Fitting a nanobody to an ABC transporter domain

The surface this nanobody covers, on an ABC transporter domain-containing protein, is assembled from helices, strands and loops. It mixes nonpolar leucine, methionine and phenylalanine side chains with glutamines and charged groups. The structures are computed rather than measured, so every effect on binding is a prediction too.

Target sequence: MPQPIIAAHQVTQTIQINQNQFTILKDIDLEIFEGEQVAITGRSGSGKSTLLGILATLDQPSEGEVWLCGQAVHQLTEEQRAQIRMQHIGFVFQSFQLLPQLSTLENVMLPLRLRKDFDYKTAEKKALDWLHRVGLSRQVEQTPKVLSGGEQQRVAIARALIAEPQIVFADEPTGNLDGQTAQEVESLLFDLNRELGTTLILVTHDRNLATLCQRHVELDDGRLKTVQGG

Starting nanobody: QLQLVESGGGLVQAGGSMRLSCAASGTFSILGMGWHRQAPGKQRELVAKILDIYTYYDDSVKGRFTISRDNTKNTVYLQMNSLKVEDTAVYYCAADLSFLGLWEYWGQGTQVTVSS

The predicted pose of the binder on its target:
């Protein structure tokens, strides 16, 4: 029996606003297996981003358990969770989240610079190869300020993949892009994911993007619903 | 050179409120921002952080503290409500340029003192 690479068991997330308590996630049970492409969909306010943040170790649940790569991450300190993210996780954000003071090359290299075995020449060669793979061989020395949104997201995709993560989380990865540019970036993301066999967790409201995933899970008012197609 | 400048600290009675501000100057954009605190004789601890839309709070401050980000860039706030004497500490703003929780830049700190 394969073991899940991510498991959420009875995950509940409650926040306080002033003196009122709101439960954003309600008894979430979800298992994701290595190599799966899973779309988490739902309306604004359904809790999608809250769930992604918990699964990606950016936050801890109020109740329940979260397991990632065989580790009980709900029991870890923030420092320990940061190590998990560095070792196992790549991120693609809707707002790109590139460092504007760094070149394209420097942004892509960033996950490797944080490792204890960092070697600049090795990392540079790897980053140049990744920039070629995402179609940015000519933009190596440019900063984000002169890149289009599509180019910035291609940089972010290369950054997310350079450390060869086991899991990639993508939060509305084409939500800030126009239709044709969005399709090109989507095709790139899924082509690279298929080539590498990484586990992909996608949060989106875009039905077309969600249909590219093998498995769909809908979040409605903090509860998971099973949708057809997997 | 990136500089982080905290403001807003001071003396407050238990049950009161206070807002801390952290302005980043220089040519750096800041991907992640966090507030840490150090009480006398204790180790520095993460209180709250914000990365894009994602927030984290230490259990001791959940529901009482709120971290937020100004869209004018490079300014982060910590709204502290229902303050307790144990919240007394020097509060430090920190920046995480890598989003991986490896705090690379720190402010000089601002004292928050909660009296009974």
């Amino acid at each position: 029996m394969p073991q899940p690479i991510i498991a959420a068991h009875q995950v509940t997330q409650t926040i306080q606003i002033n003196q009122n308590q709101f439960t954003i996630l309600k008894d979430i049970d979800l298992e994701i297996f290595e190599g799966e492409q899973v779309a988490i969909t739902g309306r604004s306010g359904s809790g999608k981003s809250t769930l992604l943040g918990i699964l990606a170790t950016l936050d801890q649940p109020s109740e329940g358990e979260v397991w990632l790569c065989g580790q009980a991450v709900h029991q870890l300190t923030e420092e320990q969770r940061a190590q998990i993210r560095m070792q196992h996780i790549g991120f693609v954000f809707q707002s790109f989240q590139l460092l504007p003071q760094l070149s394209t090359l420097e942004n892509v290299m960033l996950p490797l610079r944080l490792r204890k075995d960092f070697d600049y020449k090795t990392a540079e060669k790897k980053a140049l190869d990744w920039l070629h793979r995402v179609g940015l061989s000519r933009q190596v020395e440019q900063t984000p300020k002169v890149l289009s949104g599509g180019e910035q997201q291609r940089v972010a995709i290369a950054r997310a993949l350079i450390a060869e993560p086991q899991i990639v989380f993508a939060d509305e990865p084409t939500g800030n892009l126009d239709g044709q540019t969005a399709q090109e970036v989507e095709s790139l993301l899924f082509d690279l994911n298929r080539e590498l066999g990484t586990t992909l967790i996608l949060v989106t409201h875009d039905r077309n993007l969600a249909t590219l995933c093998q498995r769909h899970v809908e979040l409605d008012d903090g509860r998971l619903k099973t949708v057809q197609g997997g | 050179q990136l500089q982080l400048v905290e403001s807003g600290g001071g003396l407050v009675q238990a049950g009161g409120s206070m807002r801390l501000s952290c302005a980043a100057s220089g040519t750096f954009s800041i991907l992640g921002m966090g507030w840490h605190r150090q009480a006398p004789g204790k180790q520095r601890e993460l209180v709250a952080k914000i990365l894009d839309i994602y927030t984290y709070y230490d259990d001791s401050v959940k529901g009482r503290f709120t971290i937020s980000r100004d869209n004018t860039k490079n300014t982060v706030y910590l709204q502290m409500n229902s303050l307790k004497v144990e919240d007394t500490a020097v509060y430090y703003c920190a920046a995480d340029l890598s989003f991986l929780g490896l705090w690379e830049y720190w402010g000089q700190g601002t004292q928050v003192t909660v009296s009974s």

Numbering runs sequentially along each chain, without an antibody scheme. Each design is compared with the parent sequence, meaning the best one so far.

1. In the binder's CDR3, Phe99 rests against target Phe91 and Arg159, and Leu100 against target Arg85, Met86 and Leu114. Is binding lost with F99Y/L100R? Prediction: yes, modelled binding declines. The design has no reliable placement, so its contacts are unknown. A positive charge may be unwelcome beside target Arg85, though either substitution could be responsible.

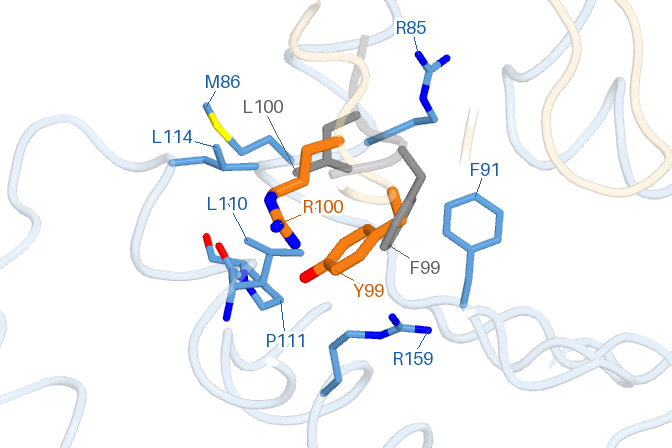
F99Y/L100R laid onto the parent's pose near target Arg85, Met86 and Phe91, with old side chains gray, new ones orange and target residues blue. Each close-up shows one of several predicted models, with close polar atoms joined by dashes; some don't hold up in repeat predictions, and the text doesn't count them.

2. Binder Asp52, in CDR2, hydrogen-bonds to target Ser95 and Gln97, while Ser98, in CDR3, meets target Leu110. Would you expect D52L/S98R to improve or spoil binding? Prediction: it tends to spoil it. No dependable pose emerges. Leucine cannot make aspartate's side-chain hydrogen bonds, and arginine may be too bulky for the serine's place.

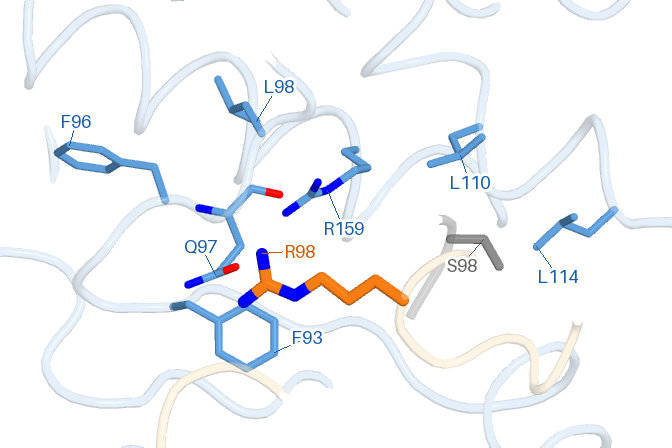
S98R laid onto the parent's pose near target Gln97, Leu110 and Arg159.

3. D52S/Y54R changes the same aspartate along with CDR2's Tyr54, which lies against target Ser49, Leu52, Gly53, Leu58 and Phe93 and hydrogen-bonds to Asp171. What happens to binding strength? Prediction: it decreases. The binder's position becomes uncertain. Arginine might pair with an aspartate, but it probably replaces the ring's broad packing poorly.

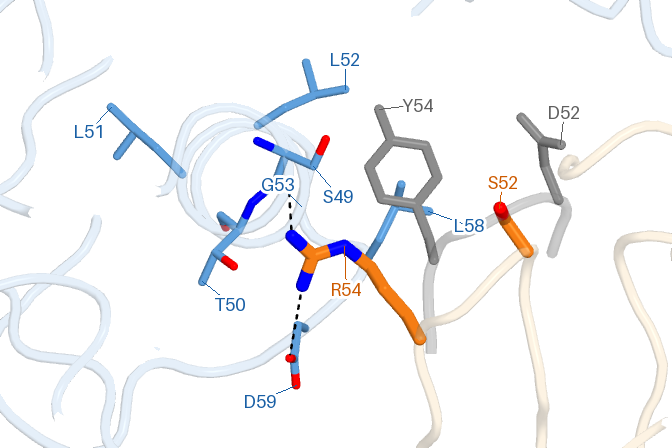
D52S/Y54R with target Ser49, Leu52, Gly53 and Leu58.

4. Binder Ile53, in CDR2, only grazes target Ser49 and Asp171. True or false: I53L strengthens binding. Prediction: false; computed binding gets weaker. There is no trustworthy pose, and such faint original contacts do not explain the loss. Perhaps isoleucine's branching near the backbone helps shape the loop.

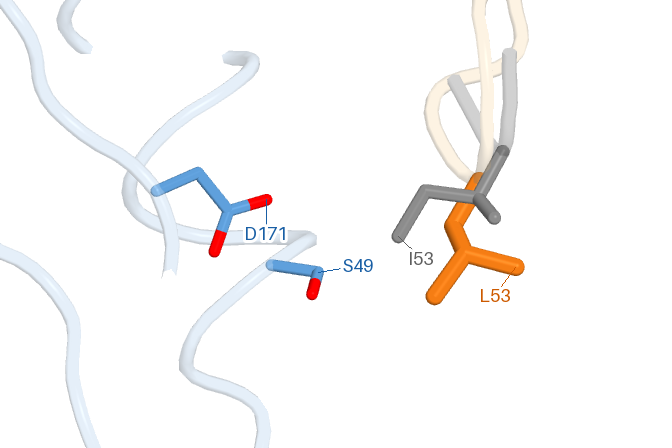
I53L with target Ser49 and Asp171.

5. Return to binder Leu100, lying against target Arg85, Met86 and Leu114. Does L100Y reduce affinity? Prediction: no, affinity is expected to rise greatly. Tyr100 keeps those partners, reaches target Pro111 and makes a backbone hydrogen bond to Arg85, while binder Phe99 gains contact with target Ile89. The larger ring likely fills the space between these helical residues better. This design becomes the parent sequence.

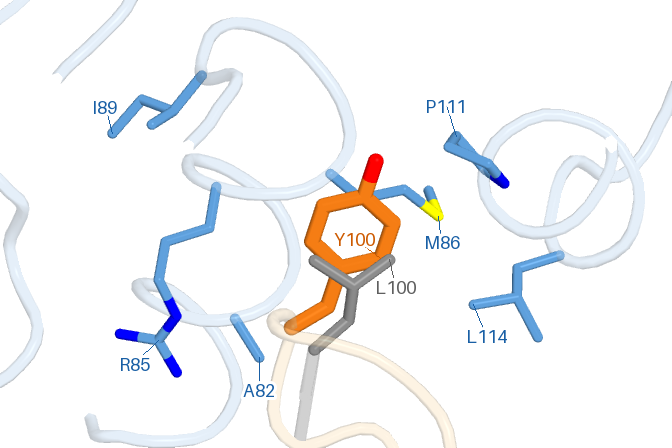
L100Y with target Arg85, Met86, Pro111 and Leu114.

6. In CDR1, Ser29 touches target Pro100 and has a backbone hydrogen bond to Gln101; in CDR2, Leu51 meets target Leu58 and Phe93. Is S29W/L51I an improvement over the parent sequence? Prediction: yes, an improvement. Trp29 keeps serine's contacts and adds target Leu99, while Ile51 retains only target Phe93. Binder Tyr54 and Tyr56 lose their packing against target Leu52 and Asp59, respectively. Tryptophan's nonpolar surface may outweigh these losses, but its share is not isolated. Both substitutions carry forward.

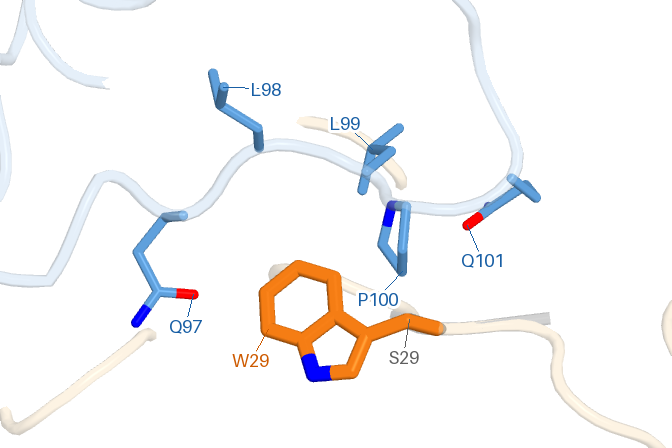
S29W with target Leu99, Pro100 and Gln101.

7. CDR2's Tyr56 now only skims the target around Asp59 and Gln60, whereas binder Tyr100 is seated against target Arg85, Met86, Pro111 and Leu114. Is binding lost with Y56I/Y100D? Prediction: yes, modelled binding declines steeply. No convincing arrangement is found. A short, charged aspartate probably suits the largely nonpolar surroundings of position 100 badly, and Y56I may add to the cost.

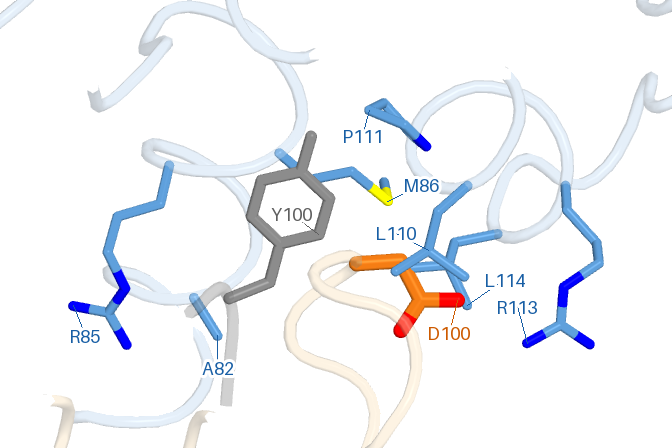
Y100D laid onto the parent's pose near target Arg85, Met86, Pro111 and Leu114.

8. T55H/Y100S removes that same well-seated ring and replaces CDR2's Thr55, which brushes target Leu58 and Asp59. Does it tend to improve or spoil binding? Prediction: it spoils it badly. His55 remains marginal, and Ser100 holds only target Met86. Binder Tyr54 and Phe99 pick up target Leu52 and Phe93, respectively, apparently too little to offset the missing ring.

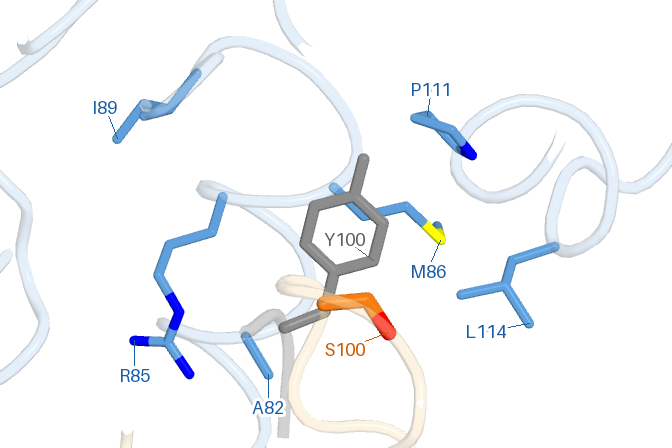
Y100S with target Arg85, Met86, Pro111 and Leu114.

9. Binder Phe99 nestles against target Arg85, Ile89, Gly90 and Phe91, with a backbone hydrogen bond to Arg85; binder Tyr56 is still peripheral. What is the impact of Y56I/F99L? Prediction: binding strength decreases sharply. The complex cannot be modelled with confidence. Leucine may be too small to stand in for the ring, although Y56I is never tested alone.

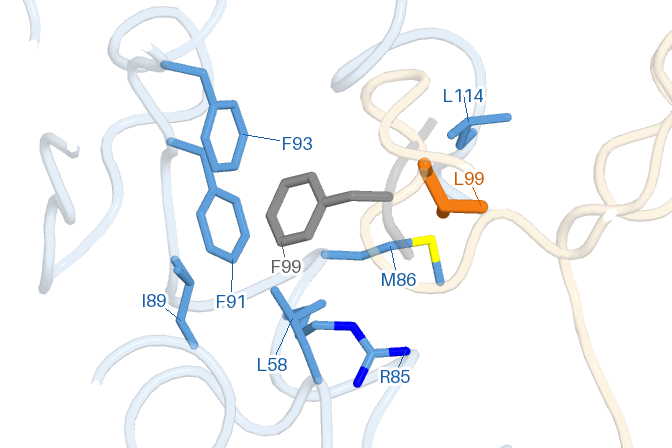
F99L with target Arg85, Ile89 and Phe91.

10. Binder Leu31, in CDR1, leans on target Gln97. True or false: L31Y strengthens binding. Prediction: false; computed binding gets much weaker. The design finds no reliable pose. This lone substitution suggests that the site has little room for a large, rigid ring.

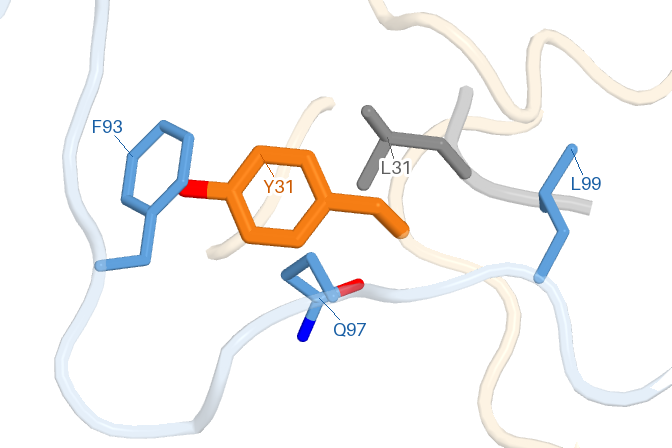
L31Y with target Phe93, Gln97 and Leu99.

11. Binder Trp29 covers target Leu99 and Pro100 and bonds to Gln101, while CDR3's Leu102 touches target Leu114. Does W29S/L102G reduce affinity? Prediction: yes, expected affinity falls greatly. Ser29 retains only target Pro100, Gly102 makes no lasting contact, and binder Tyr100 loses its backbone hydrogen bond. Stripping nonpolar surface from two loops is the likely cause.

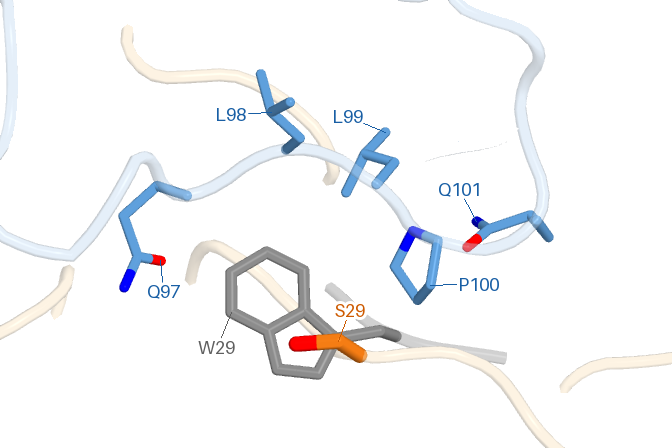
W29S with target Leu99, Pro100 and Gln101.

12. CDR2's Lys49 forms a salt bridge with target Glu78, close to the like charge of Arg85. CDR3's Gly101 lightly touches target Ala82 and Arg85. Does K49R/G101E improve on the parent sequence? Prediction: no, it is a large step backward. The binder shifts, with Arg49 hydrogen-bonding to target Gln101 and Glu101 meeting target Leu99. The salt bridge goes, as does packing by binder Leu46, Ile51 and Asp52. Either larger side chain may fit the original pose poorly.

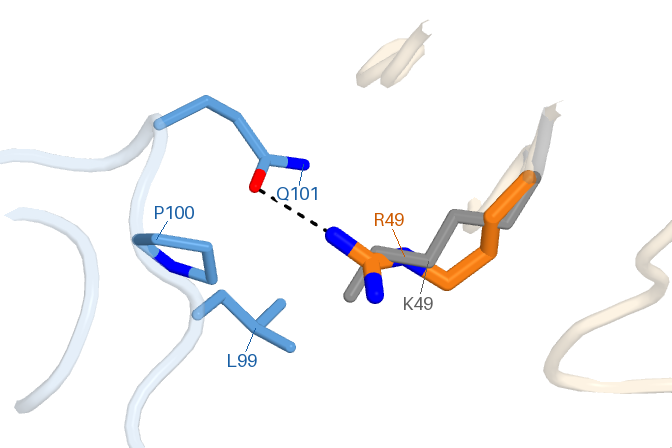
K49R, with the old binder laid onto the new pose, near target Leu99, Pro100 and Gln101.

13. In CDR3, Leu97 contacts target Leu99 and Leu110, and binder Phe99 lies along the target strand from Ile89 to Phe91. Is binding lost with L97W/F99Q? Prediction: yes, modelled binding declines severely. Both new residues make only glancing contact, and binder Trp29, Ile51 and Tyr54 each lose an interaction. Tryptophan may be too large here, glutamine too polar, or both.

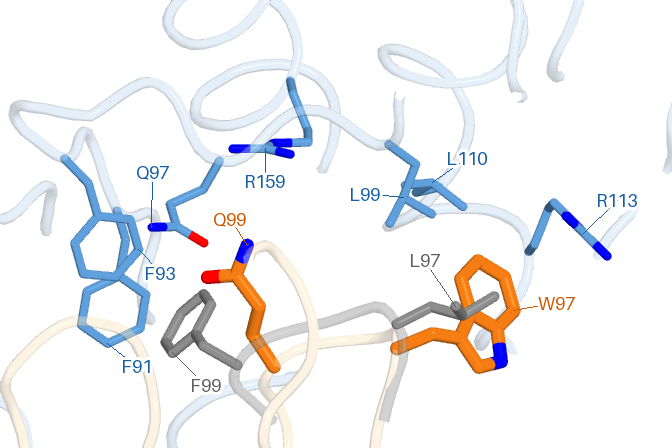
L97W/F99Q with target Phe91, Leu99, Leu110 and Arg159.

14. K49P/L102V replaces the lysine paired with target Glu78 and shortens the leucine touching target Leu114. Would you say it improves or spoils binding? Prediction: it spoils it greatly. No pose is secure. Proline cannot form the salt bridge and may distort the backbone, while valine has less reach.

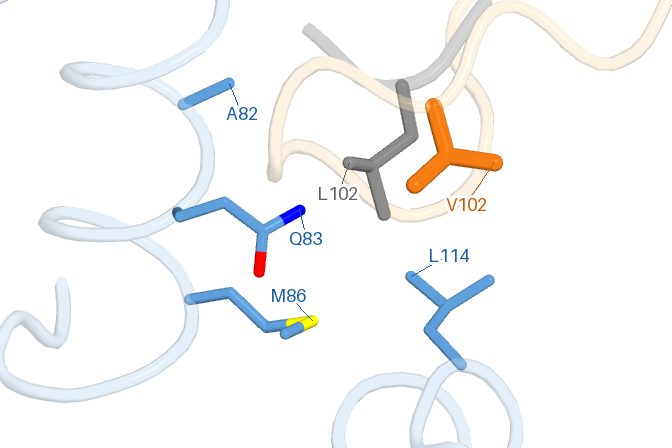
L102V laid onto the parent's pose near target Ala82, Met86 and Leu114.

15. CDR1's Gly32 has no consistent target contact, and CDR3's Glu104 scarcely reaches target Leu114. What does G32A/E104Q do to binding strength? Prediction: it increases. Gln104 settles against target Leu114, Ala32 stays out of contact, and binder Tyr56 gains packing against target Gln60. Binder Phe99 loses its backbone hydrogen bond, and Leu102 leaves target Leu114. A neutral amide may suit a leucine neighbour better than a charge does, or alanine may steady the binder. Both substitutions enter the parent sequence.

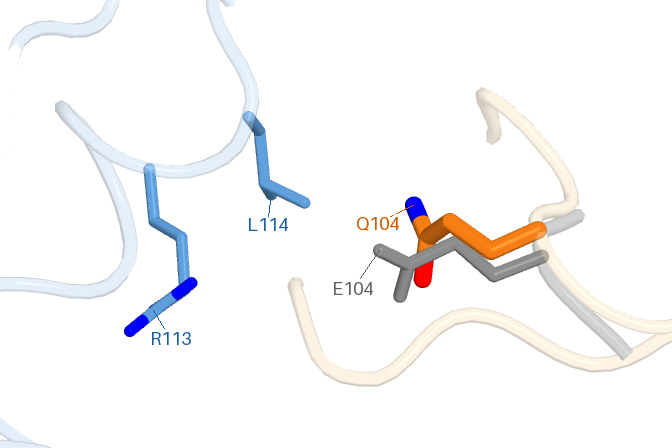
E104Q with target Arg113 and Leu114.

16. Binder Trp29 still spans target Leu99 to Gln101, and binder Leu31 now contacts target Phe93 and Gln97. Does W29R/L31F reduce affinity? Prediction: yes, computed affinity drops steeply. Arg29 keeps only target Pro100. Phe31 adds target Arg159, but binder Tyr56 and Leu102 lose target Gln60 and Met86, respectively. Lost tryptophan packing and crowding at position 31 could both contribute.

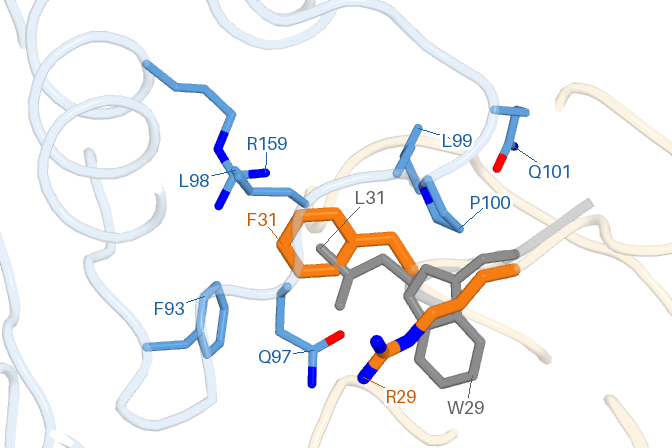
W29R/L31F with target Phe93, Gln97, Leu99, Pro100 and Arg159.

The best overall is design 15, which carries S29W/G32A/L51I/L100Y/E104Q. It is predicted to bind far better than the starting nanobody, and its interface is modelled with confidence.

Final sequence: QLQLVESGGGLVQAGGSMRLSCAASGTFWILAMGWHRQAPGKQRELVAKIIDIYTYYDDSVKGRFTISRDNTKNTVYLQMNSLKVEDTAVYYCAADLSFYGLWQYWGQGTQVTVSS

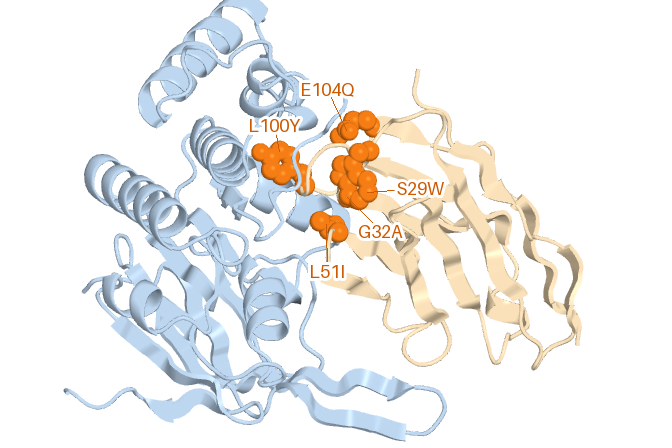
The whole final complex, with the target pale blue, the binder pale orange and side chains that differ from the start as orange spheres.

What, then, does this target want? The predictions most clearly favor tyrosine at binder position 100, against target Arg85, Met86, Pro111 and Leu114. On the evidence of paired substitutions, they also favor aromatic rings at binder positions 99, 54 and 29: phenylalanine on the target strand around Phe91, tyrosine bonding to target Asp171, and tryptophan over target Leu99 and Pro100. Around these, the favored binder keeps Lys49 for target Glu78, Asp52 for target Gln97, and leucines at 97 and 102 for nonpolar packing. Its Ile51 is supported only together with Trp29, and its neutral Gln104 only together with Ala32.

The predictions argue against small or charged residues at binder positions 29 and 100, against rings at 31, and against disturbing Lys49 or Phe99. They also favor leaving binder Ile53 alone, since even a conservative change at that lightly touching position weakens modelled binding.